Designing a minibinder against a Fodinibius TetR regulator

The surface covered by this binder was a patch of short helices and connecting loops near the N-terminus of a TetR family transcriptional regulator from Fodinibius. It offered a tyrosine ring, a proline and an alanine to pack against, along with two lysines and several polar side chains and backbone groups.

The target sequence: MTDKNTDKRTDLLLATLNLVSNRGFHNAPMAKIAQIADVSAGTIYNYFSNKQDLVDSLYLYVKEQFTSAAFRDYDQKMAVKEGMQIIWFNMIEYKMSNQKQANFLSQCENSQIISEGVRERGLQHLQPLLELWKRGQEEGYIRDVSPYLLYAYAVYPLSFFVAVEKRDEFHLTQEMQEHSFEMVWSAISST

The starting binder, 63 residues long: SDYSGLSFKELMKLIAKAILKEDEEEFAALIEALIAFLIKHGGKLTKQEQAQAMDAIEDYENQ

Backbone model:
């Protein structure tokens, strides 16, 4: 039996995703979100306190889907490189298969769209990756640098690949993905 | 146009309609009326109504 309140809330999140992924946060008025979700403009405020709450909630919703996909088949007892490889390929597979979501996460991470507390909560969804990196640093496999630098070299470039694929400027074949992972590993490893 | 006699609900309905019609001139006029309404009556709005008003103003500023 489906919860009607949960279904409508999800409809609003998905309507917002559709508008902001192609137009940016500033081009997504509440009236248009409501129209797409087939509710009155005032009805949104039964589910979200304001537009900022709606966008923050969407970020956390998409971030959870992304991180759930990223850690599929990951075991925290794996060797550091093997764990990193599984996570990395899961991330690029998600981003290539869910380009609307990937674009939205990129917009949020490149701007002040989401609140700072929500950005911190989004980082916490990556906790298994942060723990893998910390273990790699302690074991001498990964450079002793900020998680921000590790993210910048290992994860952030995946959004670039999605963008150039969307524009038909570059197609990232399986062979190129394998090569790209070895470049990422070389950048973050302690050798 | 003279929007000074409208309720909050009526104002917000017209604003949503102007947004959906992409009527920039009417949207601007309605936002001016909403600001005037808030100055005179804003203390009587619920928290939810205040959020709706602020989001509409932000939507206008982002046009």
């Amino acid at each position: 039996m489906t919860d009607k309140n949960t279904d409508k809330r999800t409809d609003l999140l998905l309507a917002t995703l559709n508008l902001v992924s192609n137009r940016g946060f500033h081009n997504a008025p509440m009236a248009k979100i409501a129209q797409i979700a087939d509710v009155s403009a005032g009805t949104i405020y039964n589910y979200f306190s304001n537009k900022q709450d709606l966008v923050d909630s969407l970020y956390l919703y998409v971030k959870e889907q992304f991180t759930s996909a990223a850690f599929r088949d990951y075991d925290q007892k794996m060797a550091v490189k093997e764990g990193m490889q599984i996570i990395w390929f899961n991330m690029i597979e998600y981003k290539m298969s869910n380009q609307k979501q990937a674009n939205f996460l990129s917009q949020c991470e490149n701007s002040q769209i989401i609140s700072e507390g929500v950005r911190e909560r989004g980082l916490q969804h990556l906790q298994p990756l942060l723990e893998l990196w910390k273990r790699g640093q302690e074991e001498g496999y990964i450079r002793d640098v900020s998680p921000y630098l590790l993210y910048a070299y290992a994860v952030y470039p995946l959004s670039f690949f999605v963008a150039v694929e969307k524009r038909d400027e570059f197609h990232l074949t399986q062979e190129m993905q394998e090569h790209s992972f070895e470049m990422v590993w070389s950048a973050i490893s302690s050798t | 146009s003279d929007y000074s006699g409208l309720s909050f609900k009526e104002l917000m309905k017209l604003i949503a309609k102007a947004i959906l019609k992409e009527d920039e001139e009417e949207f601007a006029a309605l936002i001016e009326a909403l600001i005037a309404f808030l100055i005179k009556h804003g203390g009587k709005l619920t928290k939810q109504e205040q959020a709706q008003a602020m989001d509409a103003i932000e939507d206008y500023e982002n046009q």

Every structure and binding outcome here was computed from models of the two proteins together, and none was measured.

The starting design met the target with two of its three helices. Helix 1 lay against the target's Pro29, Ala31, Lys32 and Gln35, and the binder's Glu22, in the following loop, formed a salt bridge with Lys32. Helix 3 ran from the target's Tyr45 past Lys51 to Pro29 and His26. A script chose the swaps, all of them in the binder. Each variant was built on and compared with the best design so far, called the reference.

Variant 1. A16D put an aspartate on helix 1, where the binder's Ala16 had only grazed the target's Ala31. Against the starting design, predicted binding was stronger. Asp16 now packed on Ala31, so the longer side chain probably filled space that a methyl group had left open. No salt bridge or hydrogen bond appeared to give the new charge an obvious role. A16D was carried forward.

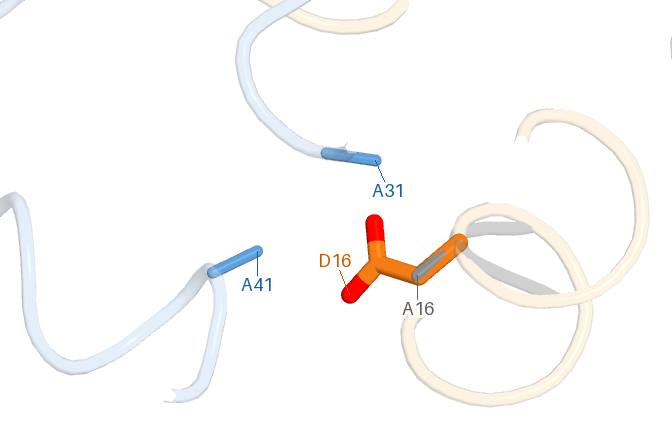
A16D near the target's Ala31 and Ala41, with the old side chain in gray, the new one in orange and target residues in blue. Only one of the repeated predictions is pictured each time, with dashes for its possible hydrogen bonds; only those that persist from model to model count as bonds in the text.

Variant 2. L20F/D55Q changed both contacting helices. The binder's Leu20 had packed on the target's Ala31, Lys32 and Gln35. Its Asp55 had hydrogen-bonded to the target's Tyr45 and the backbone of Lys51, while packing on both residues and on Asn50. Here the pair lowered predicted binding sharply, and the model could not place the binder with confidence. A short carboxylate suits a site with nearby hydrogen-bond donors and a lysine, whereas glutamine is longer and neutral. The phenyl ring may also have been too bulky, and either swap could have been responsible.

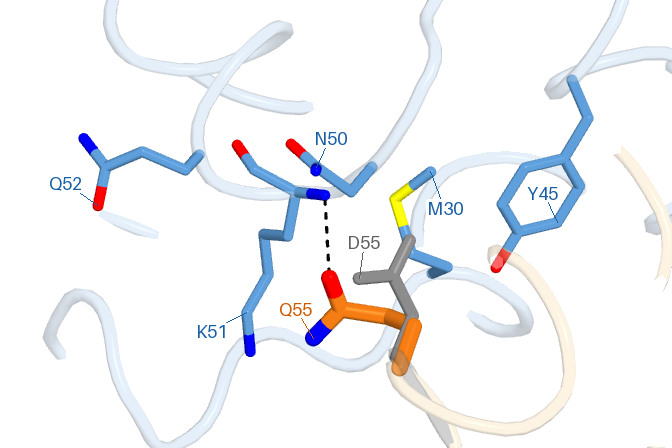
D55Q with the target's Met30, Tyr45, Asn50, Lys51 and Gln52.

Variant 3. A51M/D59M placed two methionines on helix 3. The binder's Ala51 had rested on the target's Tyr45, while Asp59 had packed on Pro29, hydrogen-bonded to the backbone of Met30 and formed a salt bridge with Lys51. Following these swaps, modelled binding was greatly reduced, and no reliable complex emerged. Methionine cannot replace the charge pairing of an aspartate, and at position 51 it may have crowded the tyrosine. The two effects could not be separated.

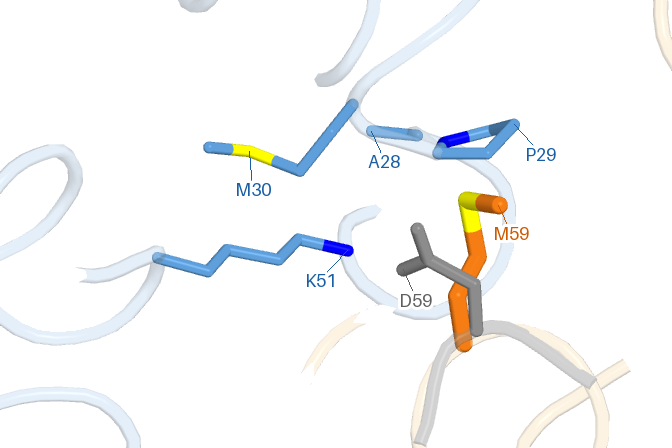
D59M, with the variant laid onto the reference's pose, beside the target's Ala28, Pro29, Met30 and Lys51.

Variant 4. I35K/M54Q exchanged two hydrophobic residues for polar ones. Neither the binder's Ile35, on helix 2, nor its Met54, on helix 3, had kept up any contact with the target. Compared with the reference, this variant was predicted to bind more strongly. Lys35 and Gln54 made no lasting contact either, so the interface did not explain the gain. An effect on the binder's own fold or surface was possible. Both swaps joined A16D in the reference.

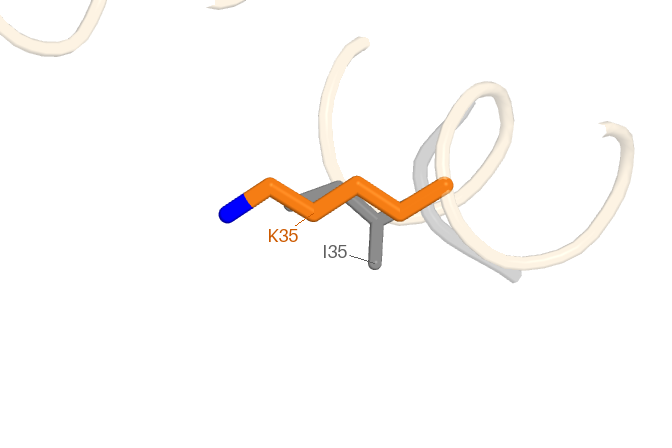
I35K, with no target residue close enough to be drawn.

Variant 5. L20M/Q48L altered the binder's Leu20, which lay on the target's Ala31, Lys32 and Gln35, and its Gln48, on helix 3. That glutamine had packed on the target's Tyr45 and hydrogen-bonded to both the Tyr45 backbone and Asn46. Here the swaps lowered computed binding by a wide margin. Met20 kept all three of the leucine's partners, but Leu48 only brushed Tyr45 and Ser49. Losing the amide and its hydrogen bonds seemed the likelier cause, although a cost from the methionine could not be excluded.

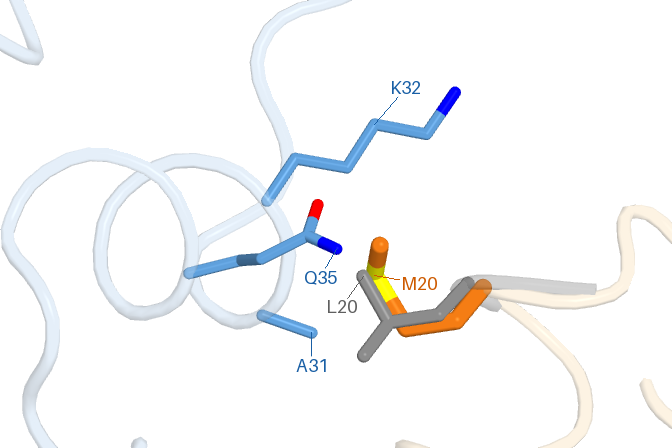
L20M with the target's Ala31, Lys32 and Gln35.

Variant 6. Q48L/D55I put hydrophobic side chains in place of the binder's Gln48 and Asp55, which had both packed on and hydrogen-bonded to the target's Tyr45. With these swaps, expected binding to the target was much reduced, and the binder found no dependable position. Neither new side chain can form a hydrogen bond, so the polar groups around Tyr45 and the target's Lys51 backbone would presumably have lost their partners. How much each swap contributed remained unknown.

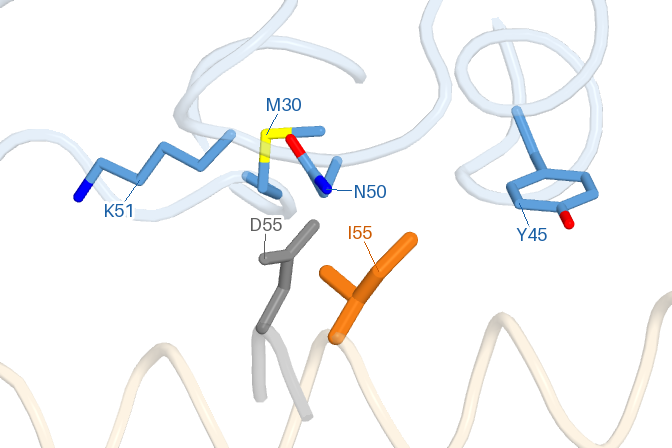
D55I with the target's Met30, Tyr45, Asn50 and Lys51.

Variant 7. E24K reversed a charge on helix 2, where the binder's Glu24 had no persistent contact with the target. Set against the reference, it was roughly equivalent in predicted binding. Lys24 also stayed clear of the interface, which probably explained why the sign of the charge mattered so little. The swap was not kept.

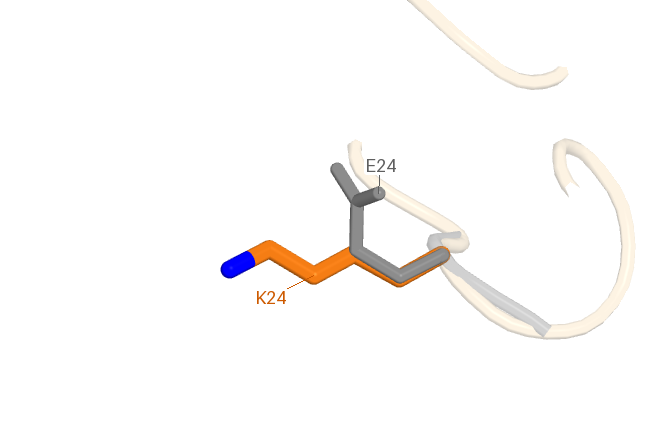
E24K, with no target residue near enough to appear.

Variant 8. T46S/Q52F changed the binder's Thr46, a loop residue with no regular target contact, and its Gln52, which had packed on the target's Tyr45. Here the pair lowered predicted binding. Ser46 remained off the interface, and Phe52 reached the target's Ala41 and Gly42 as well as Tyr45, while the binder's Gln48 lost its hydrogen bond to Asn46. The wider contact brought no net benefit. The ring may have fitted awkwardly, or the serine may have altered the loop leading into helix 3.

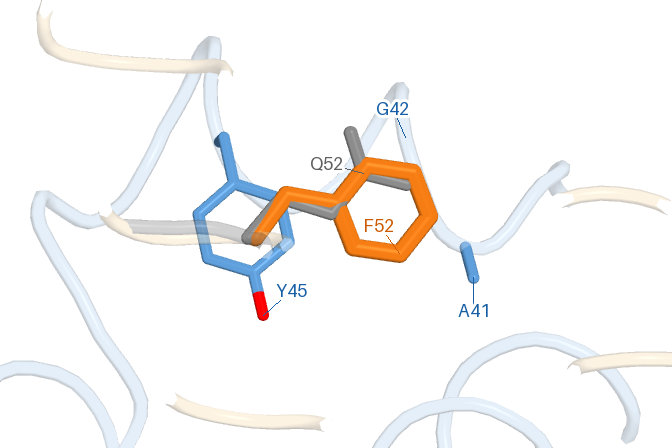
Q52F with the target's Ala41, Gly42 and Tyr45.

Variant 9. A51G/N62H removed the methyl group with which the binder's Ala51 had packed on the target's Tyr45, and replaced Asn62, which by then only skimmed the target's His26. After these swaps, modelled binding was severely reduced. His62 packed on His26, but Gly51 made just glancing contact with Tyr45 and Ser49. The binder's Gln48 traded its hydrogen bond to the Tyr45 backbone for one to the Gly42 backbone. Its Asp55 gained packing on Met30, and Asp59 lost its hydrogen bond to that residue's backbone. Together these changes suggested that helix 3 had shifted, perhaps because glycine removed a support and loosened the helix, though the histidine could also have contributed.

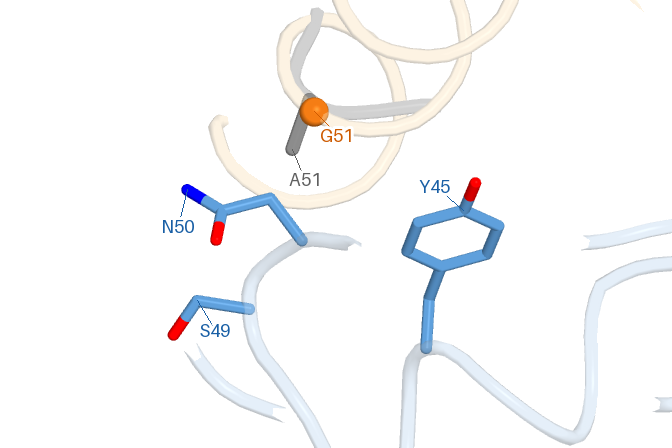
A51G with the target's Tyr45, Ser49 and Asn50.

Variant 10. D55Y/Q63T replaced the binder's Asp55, nestled against the target's Tyr45, Asn50 and Lys51, and its terminal Gln63, which had lightly touched His26. Relative to the reference, predicted binding was far weaker, with no trustworthy placement of the binder. Since Gln63 had offered so little contact, suspicion fell mainly on position 55. Tyrosine can form hydrogen bonds, but its hydroxyl sits beyond a large ring, well past the reach of an aspartate's oxygens.

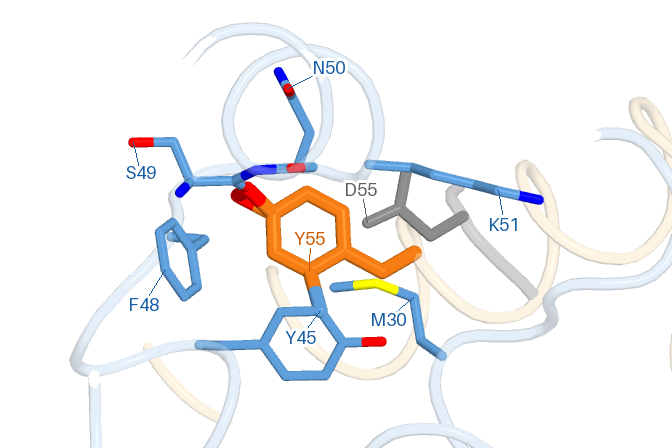
D55Y with the target's Met30, Tyr45, Phe48, Ser49, Asn50 and Lys51.

Variant 11. D55M changed only the binder's Asp55, the hydrogen-bond partner of the target's Tyr45 and the Lys51 backbone. Here a single swap lowered computed binding drastically and left the arrangement of the complex uncertain. Losing this aspartate could therefore do the damage without any second change. Together with the glutamine, isoleucine and tyrosine variants, it suggested that the site needed a compact, negatively charged hydrogen-bond acceptor.

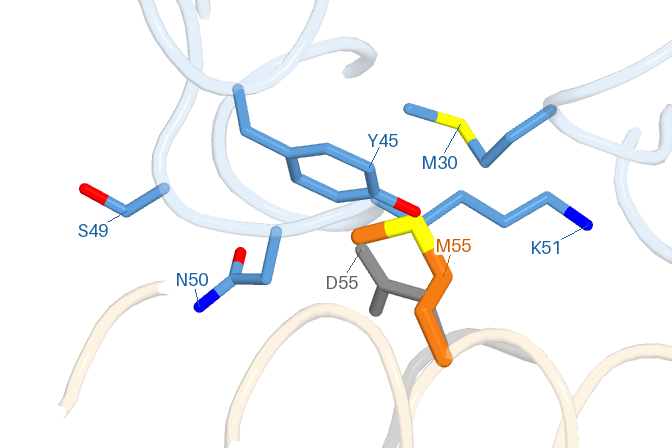
D55M with the target's Met30, Tyr45, Ser49, Asn50 and Lys51.

Variant 12. L34T put a smaller, more polar residue on helix 2, where the binder's Leu34 had made no sustained contact with the target. Following L34T, predicted binding was essentially unaltered. Thr34 did not engage the target either, but the hydrogen bond between the binder's Gln48 and the target's Asn46 disappeared. That bond thus looked dispensable, and its loss was unlikely to account for variant 8 on its own. The reference stayed as it was.

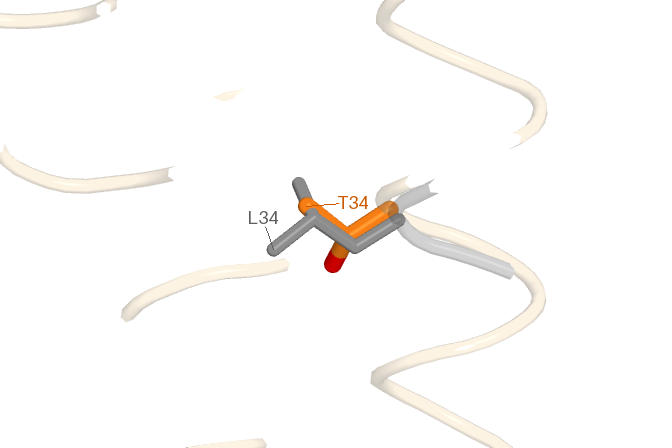
L34T, with no target residue within drawing range.

Variant 13. L20F/D59E enlarged two binder residues: Leu20, which had packed on the target's Ala31, Lys32 and Gln35, and Asp59, which had linked the Met30 backbone and Lys51. Against the reference, expected binding was much weaker, and the model did not settle on a convincing complex. Glutamate kept the charge, but its extra methylene may have carried the carboxylate past its partners. However, L20F had also been present in variant 2, so the ring alone might have been enough.

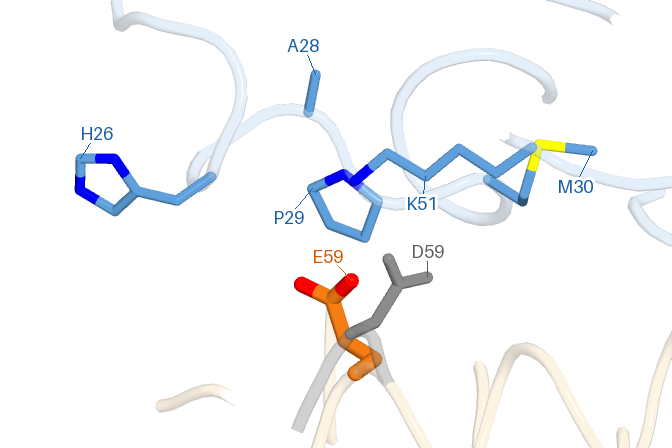
D59E with the target's His26, Ala28, Pro29, Met30 and Lys51.

Variant 14. K44S shortened the binder's Lys44, a helix 2 residue without a consistent partner on the target. Here the swap kept predicted binding about steady. Ser44 likewise formed no lasting contact, so the long side chain and its charge apparently contributed little to the interface. K44S was not carried forward.

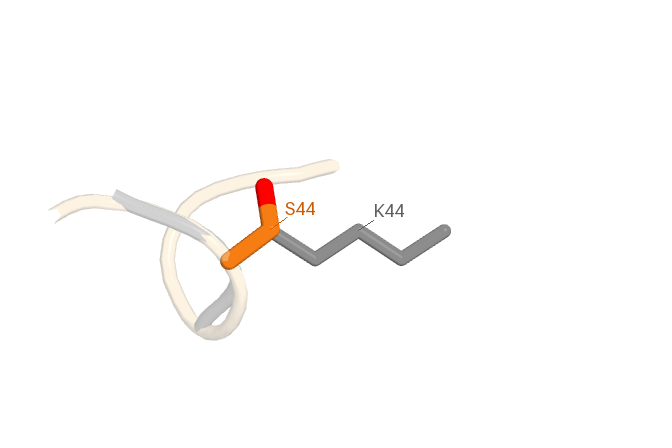
K44S, with no target residue close enough to show.

Variant 15. K13D/F27W reversed a charge on helix 1 and enlarged an aromatic ring on helix 2. Neither Lys13 nor Phe27 of the binder had been in steady contact with the target. Following the pair, modelled binding was enhanced. Asp13 and Trp27 gained no stable contacts, and the binder's Gln48 again lost its hydrogen bond to the target's Asn46, so the contacts left the improvement unexplained. A more negative binder may have suited the lysine-bearing patch, or tryptophan may have changed the packing between the binder's helices. Both swaps entered the reference.

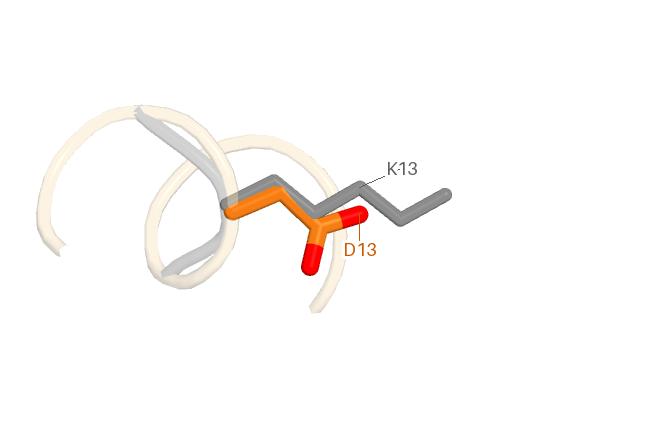
K13D, with no target residue near enough to be drawn.

Variant 16. L20Q/D59Y made the binder's Leu20 polar where it had lain on the target's Ala31, Lys32 and Gln35. It also put a ring in place of Asp59, the partner of the target's Pro29, Met30 and Lys51. Compared with the reference, predicted binding was far weaker, and no credible docking was found. Glutamine would offer less hydrophobic surface than leucine, and tyrosine could not form the salt bridge, so either loss might have mattered. Neither swap was kept.

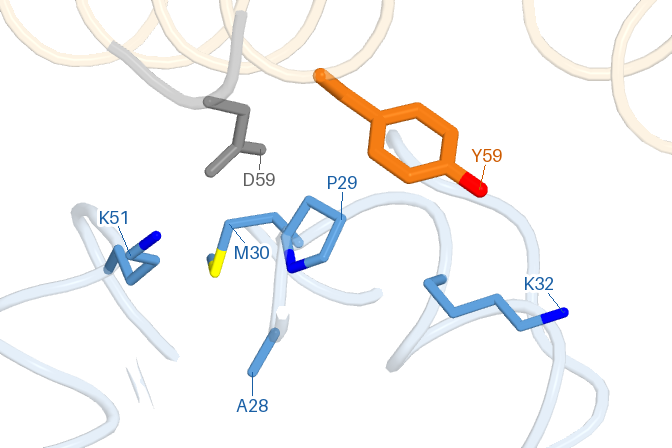
D59Y with the target's Ala28, Pro29, Met30, Lys32 and Lys51.

The best design overall was variant 15, which carried K13D/A16D/F27W/I35K/M54Q. It was predicted to bind far better than the starting design, with a confidently modelled interface. Of its five new residues, only Asp16 packed on the target.

The final sequence: SDYSGLSFKELMDLIDKAILKEDEEEWAALIEALKAFLIKHGGKLTKQEQAQAQDAIEDYENQ

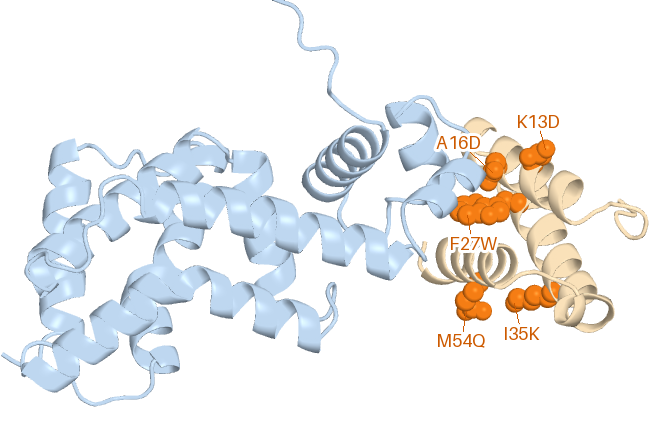
The whole final complex, with the target in pale blue, the binder in pale orange and the side chains that differ from the start as orange spheres.

For this target, the predictions favored short acidic side chains on helix 3. The clearest case was the binder's Asp55, hydrogen-bonded to the target's Tyr45 and the Lys51 backbone. Asp59 appeared similarly well matched to the Met30 backbone and the Lys51 charge, although it was only ever changed alongside another residue. Around the target's Tyr45, the favored arrangement was Gln48 for a backbone hydrogen bond, a small Ala51 against the tyrosine and Gln52 for further packing. On helix 1, it was Asp16 beside the aliphatic Ile19 and Leu20, together covering the target's Pro29, Ala31, Lys32 and Gln35.

The predictions argued against longer or uncharged replacements for Asp55 and Asp59. More tentatively, since these swaps came in pairs, they disfavored leucine at binder position 48, glycine or methionine at 51, phenylalanine at 52 and replacing Leu20. Apart from Asp16, the predicted gains came from positions outside the direct interface, with its central polar contacts left intact.